The starting design was a 76-residue minibinder that rested its second and third helices, and the loop between them, against a thioredoxin from Flavobacteriaceae.

Target sequence: MKQKLIFSCLIFLFLLSCKEDFKKITSVKSYDFNELKPLLTKNDDKIYVVNFWATWCGPCVKELPYFERINQEYAGKKVEVLLVSLDFPKQVEKRLIPFINKKKLQSKVILLDDVDEDFWIKAIDSNWSGALPATIIYNKSKRKFYEQSFSYETLEKELITFLNP

Starting binder sequence: MILPEDDRDYLRRMLELLEEMREEYDDDDGYLEAEIDVIEELLDDEDFPYERLRRVFRRNVDRAVEEYLRRRRRRR

Backbone model:
């Protein structure tokens, strides 16, 4: 009786530790720019890494694993990744959702759907050309915009400057 | 609405160049095929919600094609 109880608890704990926390998604929440803006200016004790990407952007997709790794490895240091997709709204069910599920993206994904591109590109950063990938790293006291691709090393190096202000 | 004719002409020209690129280069990660598929879907879309082709998409396609044309010129 005691041996069966110990064996059952060990099996149960082992099964919990082996689960990936990925759940398939069926929808992606859509934001216009006025709804997105509060997500770019949070005033709390977290560090936010906001990446603008799309499934049709080769350099964007190539670097997604680096953002996923940051989100996983730095969660304990109050770092949160937000992936903002610029996929076409009518292609979300056909392209974006299957892509998220196939790649098992753990970071939060939202859609930016706003017809006024000239406004929101400039509002995000006055020097942004609209080229992808683009990234914002910010906390309550510091913000930096990046119109560039990253390696994991270069992304981590930039993130560390926000951990040690 | 459908994309204006000048945007559609742009997409047809870029599609031709991207299809040439697909025949000349390996598409190891499927990104070139993804761009081609998106362009084909936009050309077929009769209920497009924007007045113009989105600038972020145009910039992405322009960059891919410009790099292809540079590589092609160097090989010659």
């Amino acid at each position: 009786m005691k041996q069966k109880l110990i064996f059952s608890c060990l099996i149960f704990l082992f099964l919990l530790s082996c689960k990936e926390d990925f759940k398939k998604i069926t929808s992606v929440k859509s934001y216009d720019f006025n709804e997105l803006k509060p997500l770019l200016t949070k005033n709390d004790d977290k560090i936010y890494v906001v990446n603008f990407w799309a499934t049709w952007c080769g350099p964007c997709v190539k670097e997604l694993p680096y953002f996923e790794r940051i989100n996983q490895e730095y969660a304990g240091k109050k770092v949160e990744v937000l992936l903002v997709s610029l996929d076409f709204p009518k292609q979300v069910e056909k392209r974006l959702i299957p892509f998220i599920n196939k790649k098992k993206l753990q970071s939060k994904v939202i859609l930016l759907d706003d017809v006024d591109e000239d406004f929101w590109i400039k509002a995000i950063d006055s020097n942004w050309s609209g080229a992808l990938p683009a990234t914002i790293i910010y906390n309550k006291s510091k913000r930096k915009f990046y119109e560039q691709s990253f390696s994991y090393e270069t992304l981590e190096k930039e993130l560390i400057t926000f951990l040690n202000p | 609405m459908i994309l204006p004719e000048d945007d559609r002409d742009y997409l047809r020209r870029m599609l031709e160049l991207l299809e040439e690129m697909r025949e000349e280069y390996d598409d190891d990660d499927g990104y070139l095929e993804a761009e081609i598929d998106v362009i084909e879907e936009l050309l077929d879309d009769e209920d497009f919600p924007y007045e113009r082709l989105r600038r972020v998409f145009r910039r992405n396609v322009d960059r891919a094609v410009e790099e292809y044309l540079r590589r092609r010129r160097r090989r010659r």

The binder's second helix lay across the target's aromatic W56 and F88 and presented E41 to target Q91 and K94. The loop met target F88 and K90, while the third helix reached from target W56 to the region around E117 and G130. Each new design was made from the best one so far, called the template. All structures and binding effects described here were computed and would need confirmation by experiment.

The first design swapped V to I at position 38, and the computed result was tighter binding. In the second helix, valine had touched only target F88, whereas isoleucine also reached W56 and Q91. Its extra carbon probably filled the space between the target's rings more completely, although binder R59 lost a hydrogen bond to target S129. This design became the template.

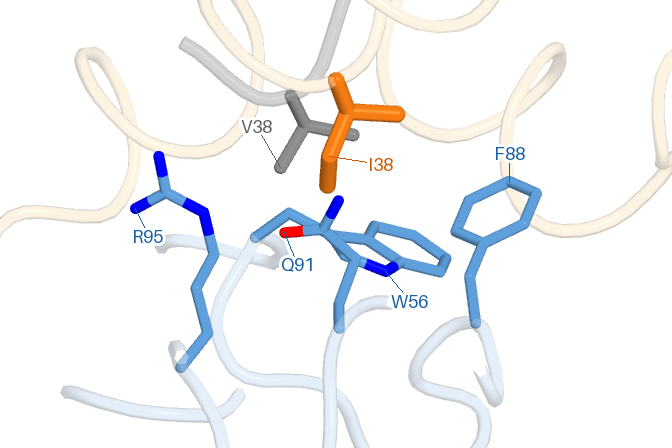
V to I at position 38, with the old side chain in gray, the new one in orange, and target W56, F88, Q91 and R95 in blue. Dashes in these pictures mark polar contacts in a single prediction; a bond that most other predictions lack is treated as absent in the text.

The binder was next changed by Y to R at position 31, Y to K at 50, R to Q at 55 and N to L at 60. What followed was a large predicted impairment. In the template, Y31 had leaned on target W56, G58 and V61, Y50 had touched target V115, R55 had paired with target D118, and N60 had bonded to the backbone of target W56. The variant could not be placed reliably, so its contacts were unknown and no single swap could be blamed.

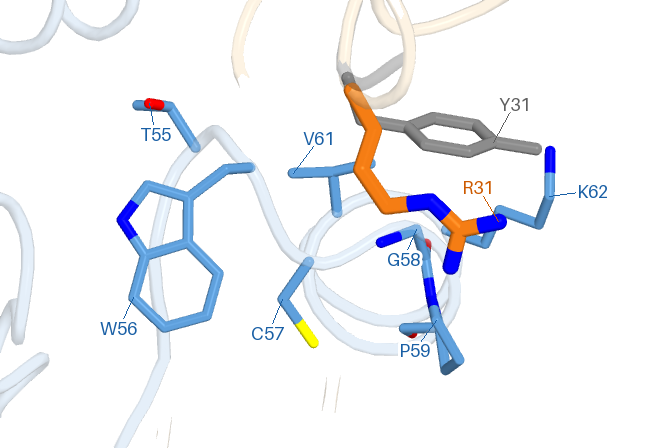
Y to R at position 31, with the variant laid onto the earlier pose near target W56, G58 and V61.

With the template as the baseline, L to K at position 42 sharply lowered predicted affinity. This second-helix leucine had rested against target F88, but lysine found no lasting partner, and binder E41, Y50 and R54 also lost contacts. A positive charge was probably ill suited to an aromatic patch bordered by the target's own lysines.

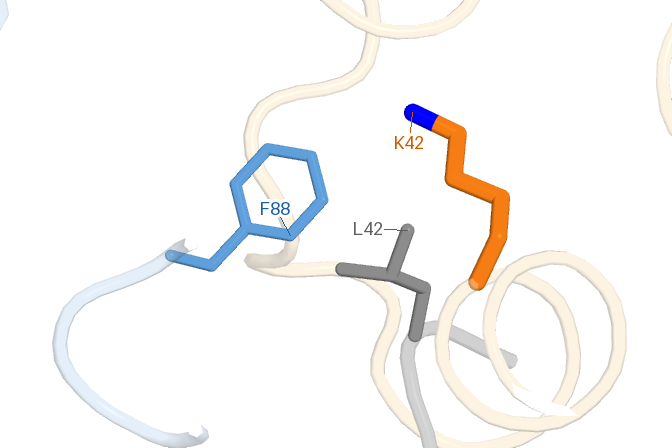
L to K at position 42, beside target F88.

For L to N at position 42, D to Y at 45, N to S at 60 and R to M at 63, the expectation was weaker binding. Position 42 let go of target F88, and position 45 lost its salt bridge to target K90. In the third helix, S60 and M63 touched target W56 and A131, respectively, but lacked their predecessors' hydrogen bonds to the target backbone. New contacts elsewhere apparently did not compensate.

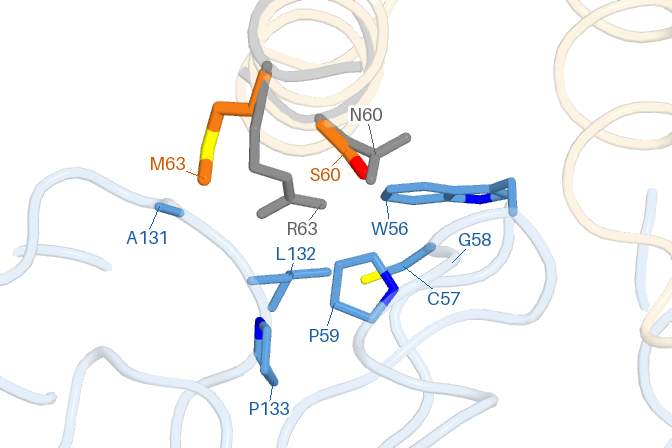
N to S at position 60 and R to M at 63, near target W56, C57, A131 and L132.

For D to E at position 45, the computed call was weakened binding relative to the template. Both acids formed a salt bridge from the loop to target K90, while binder Y31 lost contact with target V61. The longer side chain may have shifted the fit, but the contacts offered no clear explanation.

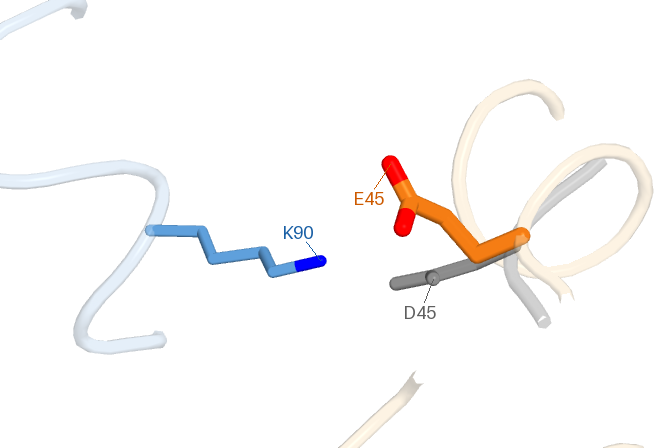
D to E at position 45, beside target K90.

Swapping I to F at position 38 gave what was predicted to be a far poorer binder. Phenylalanine kept the contacts with target W56, F88 and Q91 and added R95. However, binder D29 lost target V61 and K103, and binder Y31 lost target W56. The ring was probably too bulky to fit without displacing its neighbours.

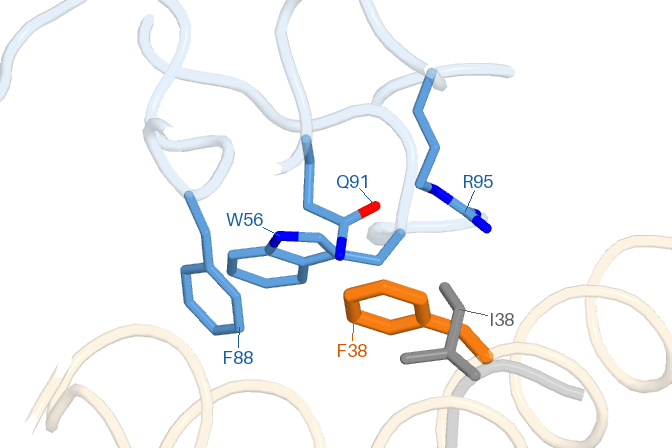
I to F at position 38, with the old binder laid onto the new pose among target W56, F88, Q91 and R95.

The computation for A to D at position 34, D to Y at 37, R to T at 59 and N to M at 60 gave much weaker binding. The salt bridge to target R95 passed from position 37 to 34, which no longer touched target W56. T59 only grazed the target and lost the bond to its S129 backbone, while M60 touched target W56 without bonding to it. These losses plausibly added up, though their shares were unknown.

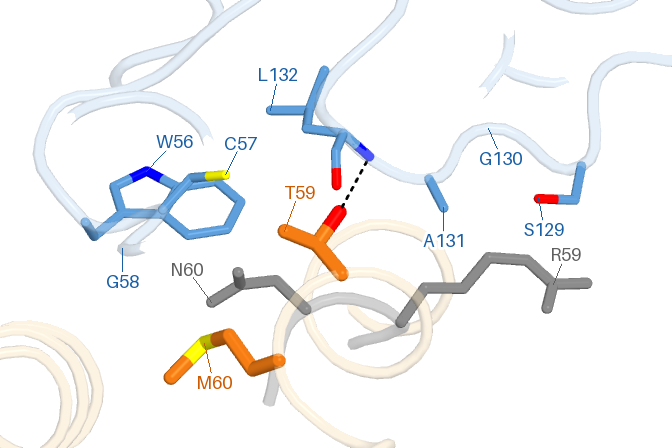
R to T at position 59 and N to M at 60, near target W56, C57, S129 and A131.

Another design carried E to D at position 33, E to W at 35, E to D at 41 and N to H at 60. Modelled binding was severely impaired. D33 made no lasting contact, W35 bonded to the backbone of target W56, and H60 gave up such a bond. D41 lost target Q91 but paired with target K94 and R95, while binder D29 and Y31 slipped off target V61. New polar contacts thus did not guarantee a better overall fit.

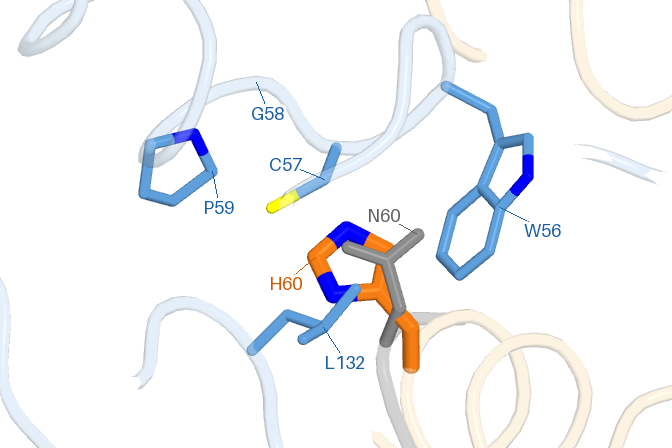
N to H at position 60, near target W56, C57 and G58.

Taken against the template, R to M at position 54 greatly lowered computed affinity. The loop arginine had lain against target F88 and donated a hydrogen bond to the backbone of target L86. Methionine did neither. Its backbone bonded to target E117 instead, while binder V56 lost its own bond there, suggesting an unfavourable rearrangement where the loop entered the third helix.

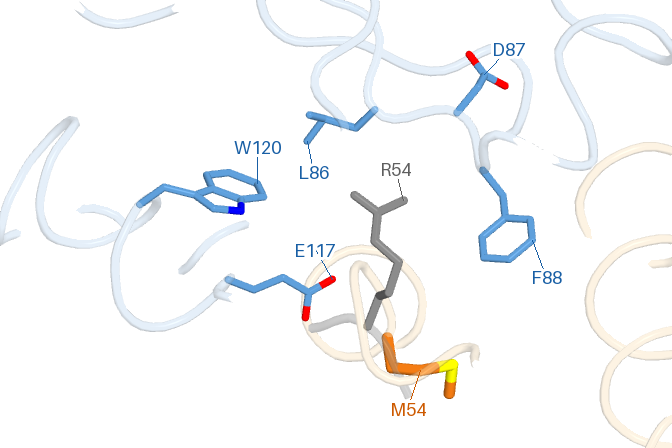
R to M at position 54, near target L86, F88 and E117.

Swapping I to L at position 38 was expected to weaken binding. Leucine touched the same target residues, W56, F88 and Q91, but the third helix lost contacts with target E117 and S129. Because the two side chains are equal in size, the difference probably lay in where they branch.

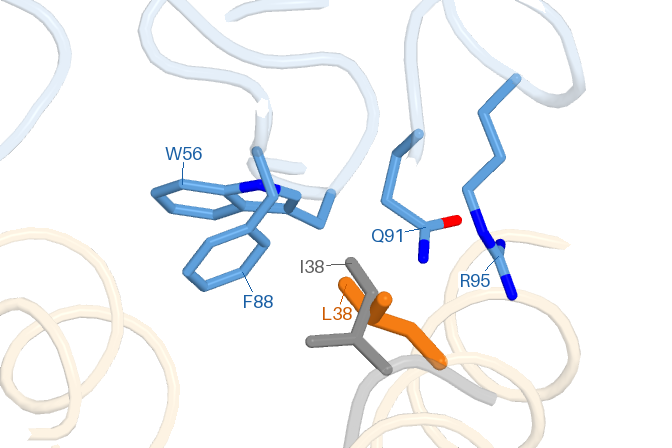
I to L at position 38, among target W56, F88, Q91 and R95.

For E to Y at position 41, the predicted verdict was greatly weakened binding. Glutamate had made a hydrogen bond to target Q91 and a salt bridge to target K94, whereas tyrosine merely leaned on target K90. Binder V56 also lost its backbone bond to target E117. A neutral ring seemed a poor substitute for an acid on this positively charged surface.

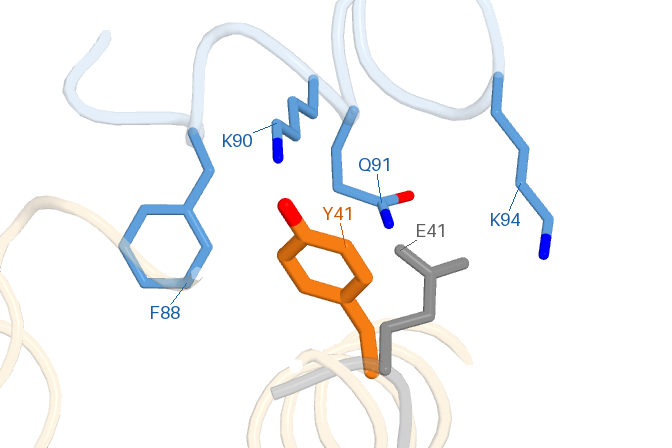
E to Y at position 41, near target K90, Q91 and K94.

A design with E to W at position 33, E to D at 41, R to Y at 54 and V to P at 56 was modelled as a far poorer binder. Position 33 still only brushed target R95, and the shorter D41 kept target Q91 but lost K94. Y54 had no lasting contact. At position 56, valine had nestled among target W56, L86, E117 and G130, but proline only skimmed that surface. The swaps' separate effects could not be distinguished.

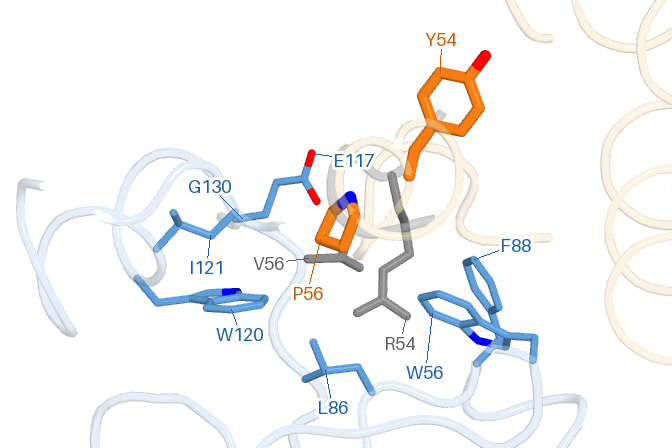
V to P at position 56 and R to Y at 54, near target W56, L86, F88 and E117.

For Y to V at position 50, computed binding was much weaker. Tyrosine had extended from the loop to target V115, and valine was presumably too short to do so. No other contact changed, leaving the size of the effect only partly explained.

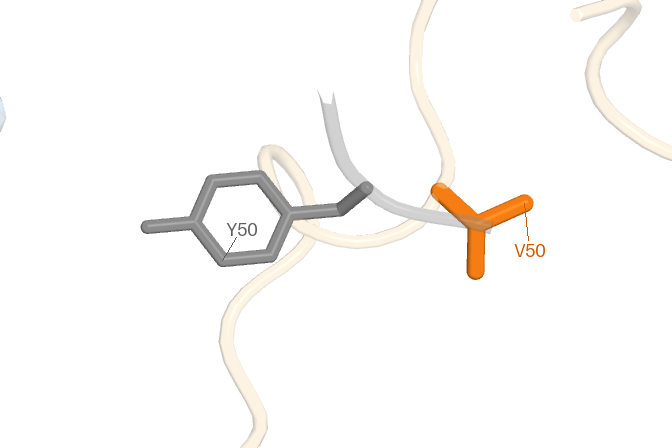
Y to V at position 50, with the old binder laid onto the new pose and no target residue near enough to draw.

The binder was then changed by R to E at position 55, and a large predicted impairment followed. The backbone bond to target E117 survived, but the salt bridge to target D118 and the contact with target I121 disappeared. Reversing the charge beside these target acids probably replaced attraction with repulsion.

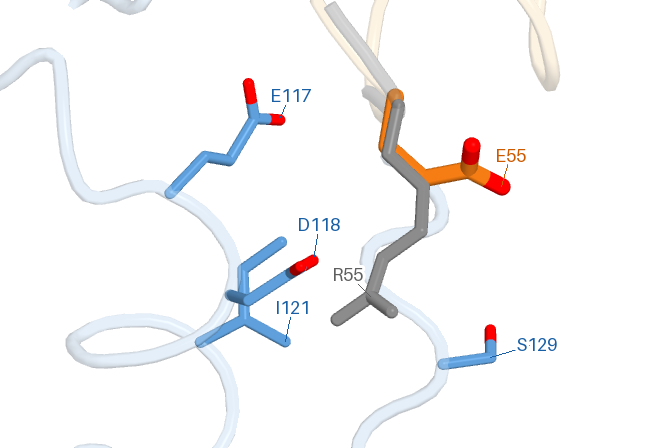
R to E at position 55, near target E117, D118, I121 and S129.

With the I38 template still the baseline, F to W at position 48, R to P at 54, V to P at 56 and N to E at 60 raised predicted affinity. W48 and P54 both stayed against target F88, and P56 settled among target L86, I121, G130 and L132. E60 kept touching target W56 and C57 but bonded to the backbone of G58 in place of W56. In the loop, P49 gained target V115 and Y50 gained target F88, although some contacts were lost, including that of binder L42 with F88.

Proline restricts the backbone, so the pair may have favoured a loop shape suited to the target. Yet P56 had also appeared in a much poorer design, so context apparently mattered and no swap could be credited alone. All four were carried into the new template.

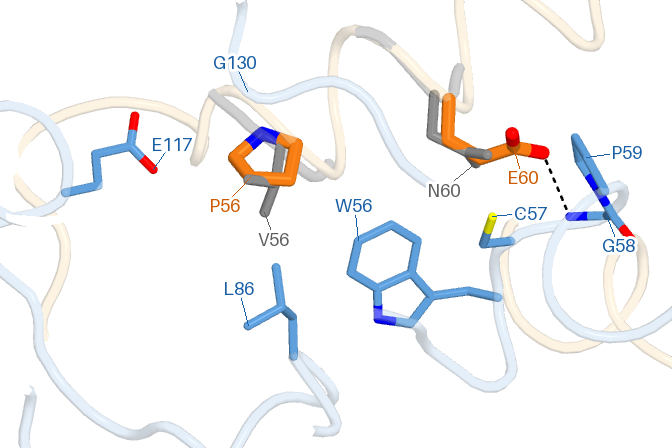
V to P at position 56 and N to E at 60, near target W56, G58, L86 and G130.

Swapping E to Q at position 35 was expected to leave binding about unchanged. Glutamine retained this second-helix contact with target W56 and added a hydrogen bond to its backbone. Neither the charge nor the added bond appeared decisive, and the template was kept.

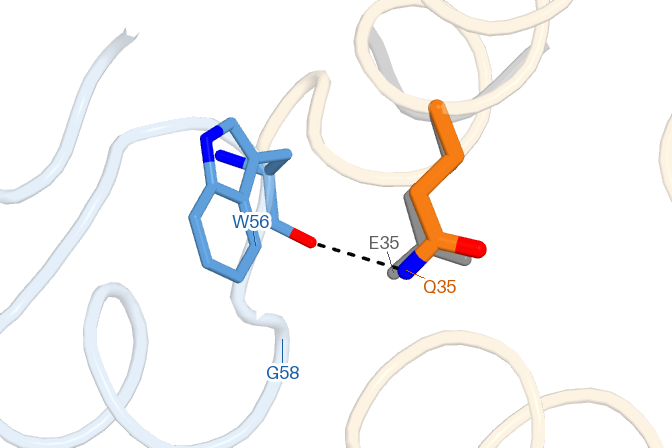
E to Q at position 35, beside target W56 and G58.

For D to N at position 29, the computed call was weakened binding. This loop aspartate had touched target V61 and formed a salt bridge with target K103. Neutral asparagine held neither, and binder Y31 and A34 came away from target W56. The charge probably helped to anchor the start of the second helix.

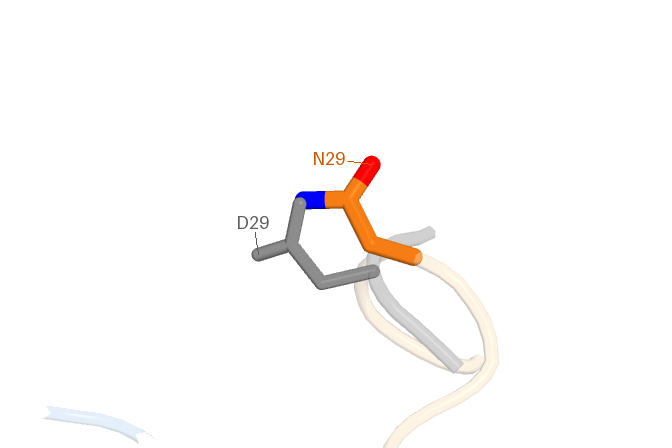
D to N at position 29, with the old binder laid onto the new pose and no target residue near enough to draw.

With D to N at position 44, the binder was predicted to be on par with the template. Neither residue made lasting contact with the target from the end of the second helix, which may explain why removing this charge mattered little. The swap was not retained.

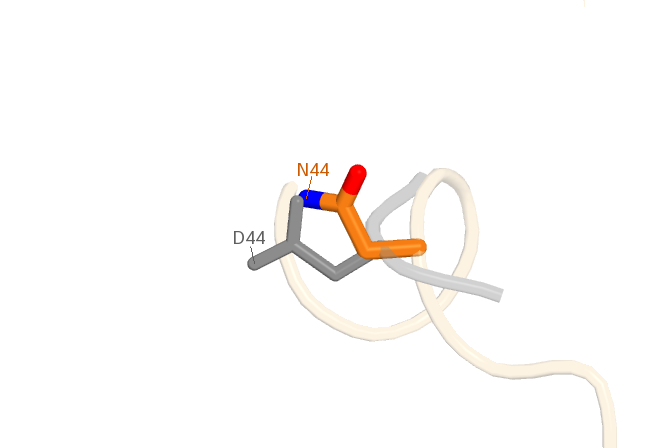
D to N at position 44, with no target residue near enough to draw.

The best design overall combined V to I at position 38, F to W at 48, R to P at 54, V to P at 56 and N to E at 60. It was predicted to bind better than the starting design, and its interface was modelled with confidence.

Final binder sequence: MILPEDDRDYLRRMLELLEEMREEYDDDDGYLEAEIDIIEELLDDEDWPYERLPRPFRREVDRAVEEYLRRRRRRR

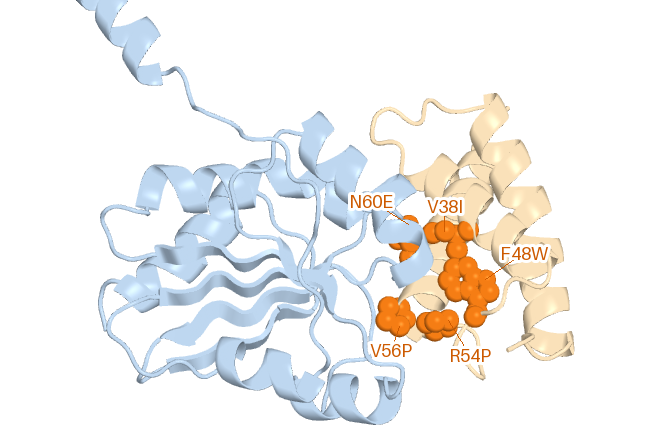
The final complex, with the target in pale blue, the binder in pale orange and the side chains that differ from the start as orange spheres.

The predictions favoured a binder that covered target W56 and F88 with closely fitting nonpolar side chains. Isoleucine served better at binder position 38 than valine, leucine or phenylalanine, supported by aromatic residues at 31, 48, 50 and 57. Around this centre they favoured complementary charges: binder D29 for target K103, binder E41 for target K94, and binder R55 for target D118. Prolines at 54 and 56 were favoured as a set with W48 and E60, the last bonding to the target backbone. The changes to avoid were removing or reversing those paired charges, placing lysine at 42, lengthening the acid at 45, shrinking the ring at 50 to valine, and putting methionine at 54.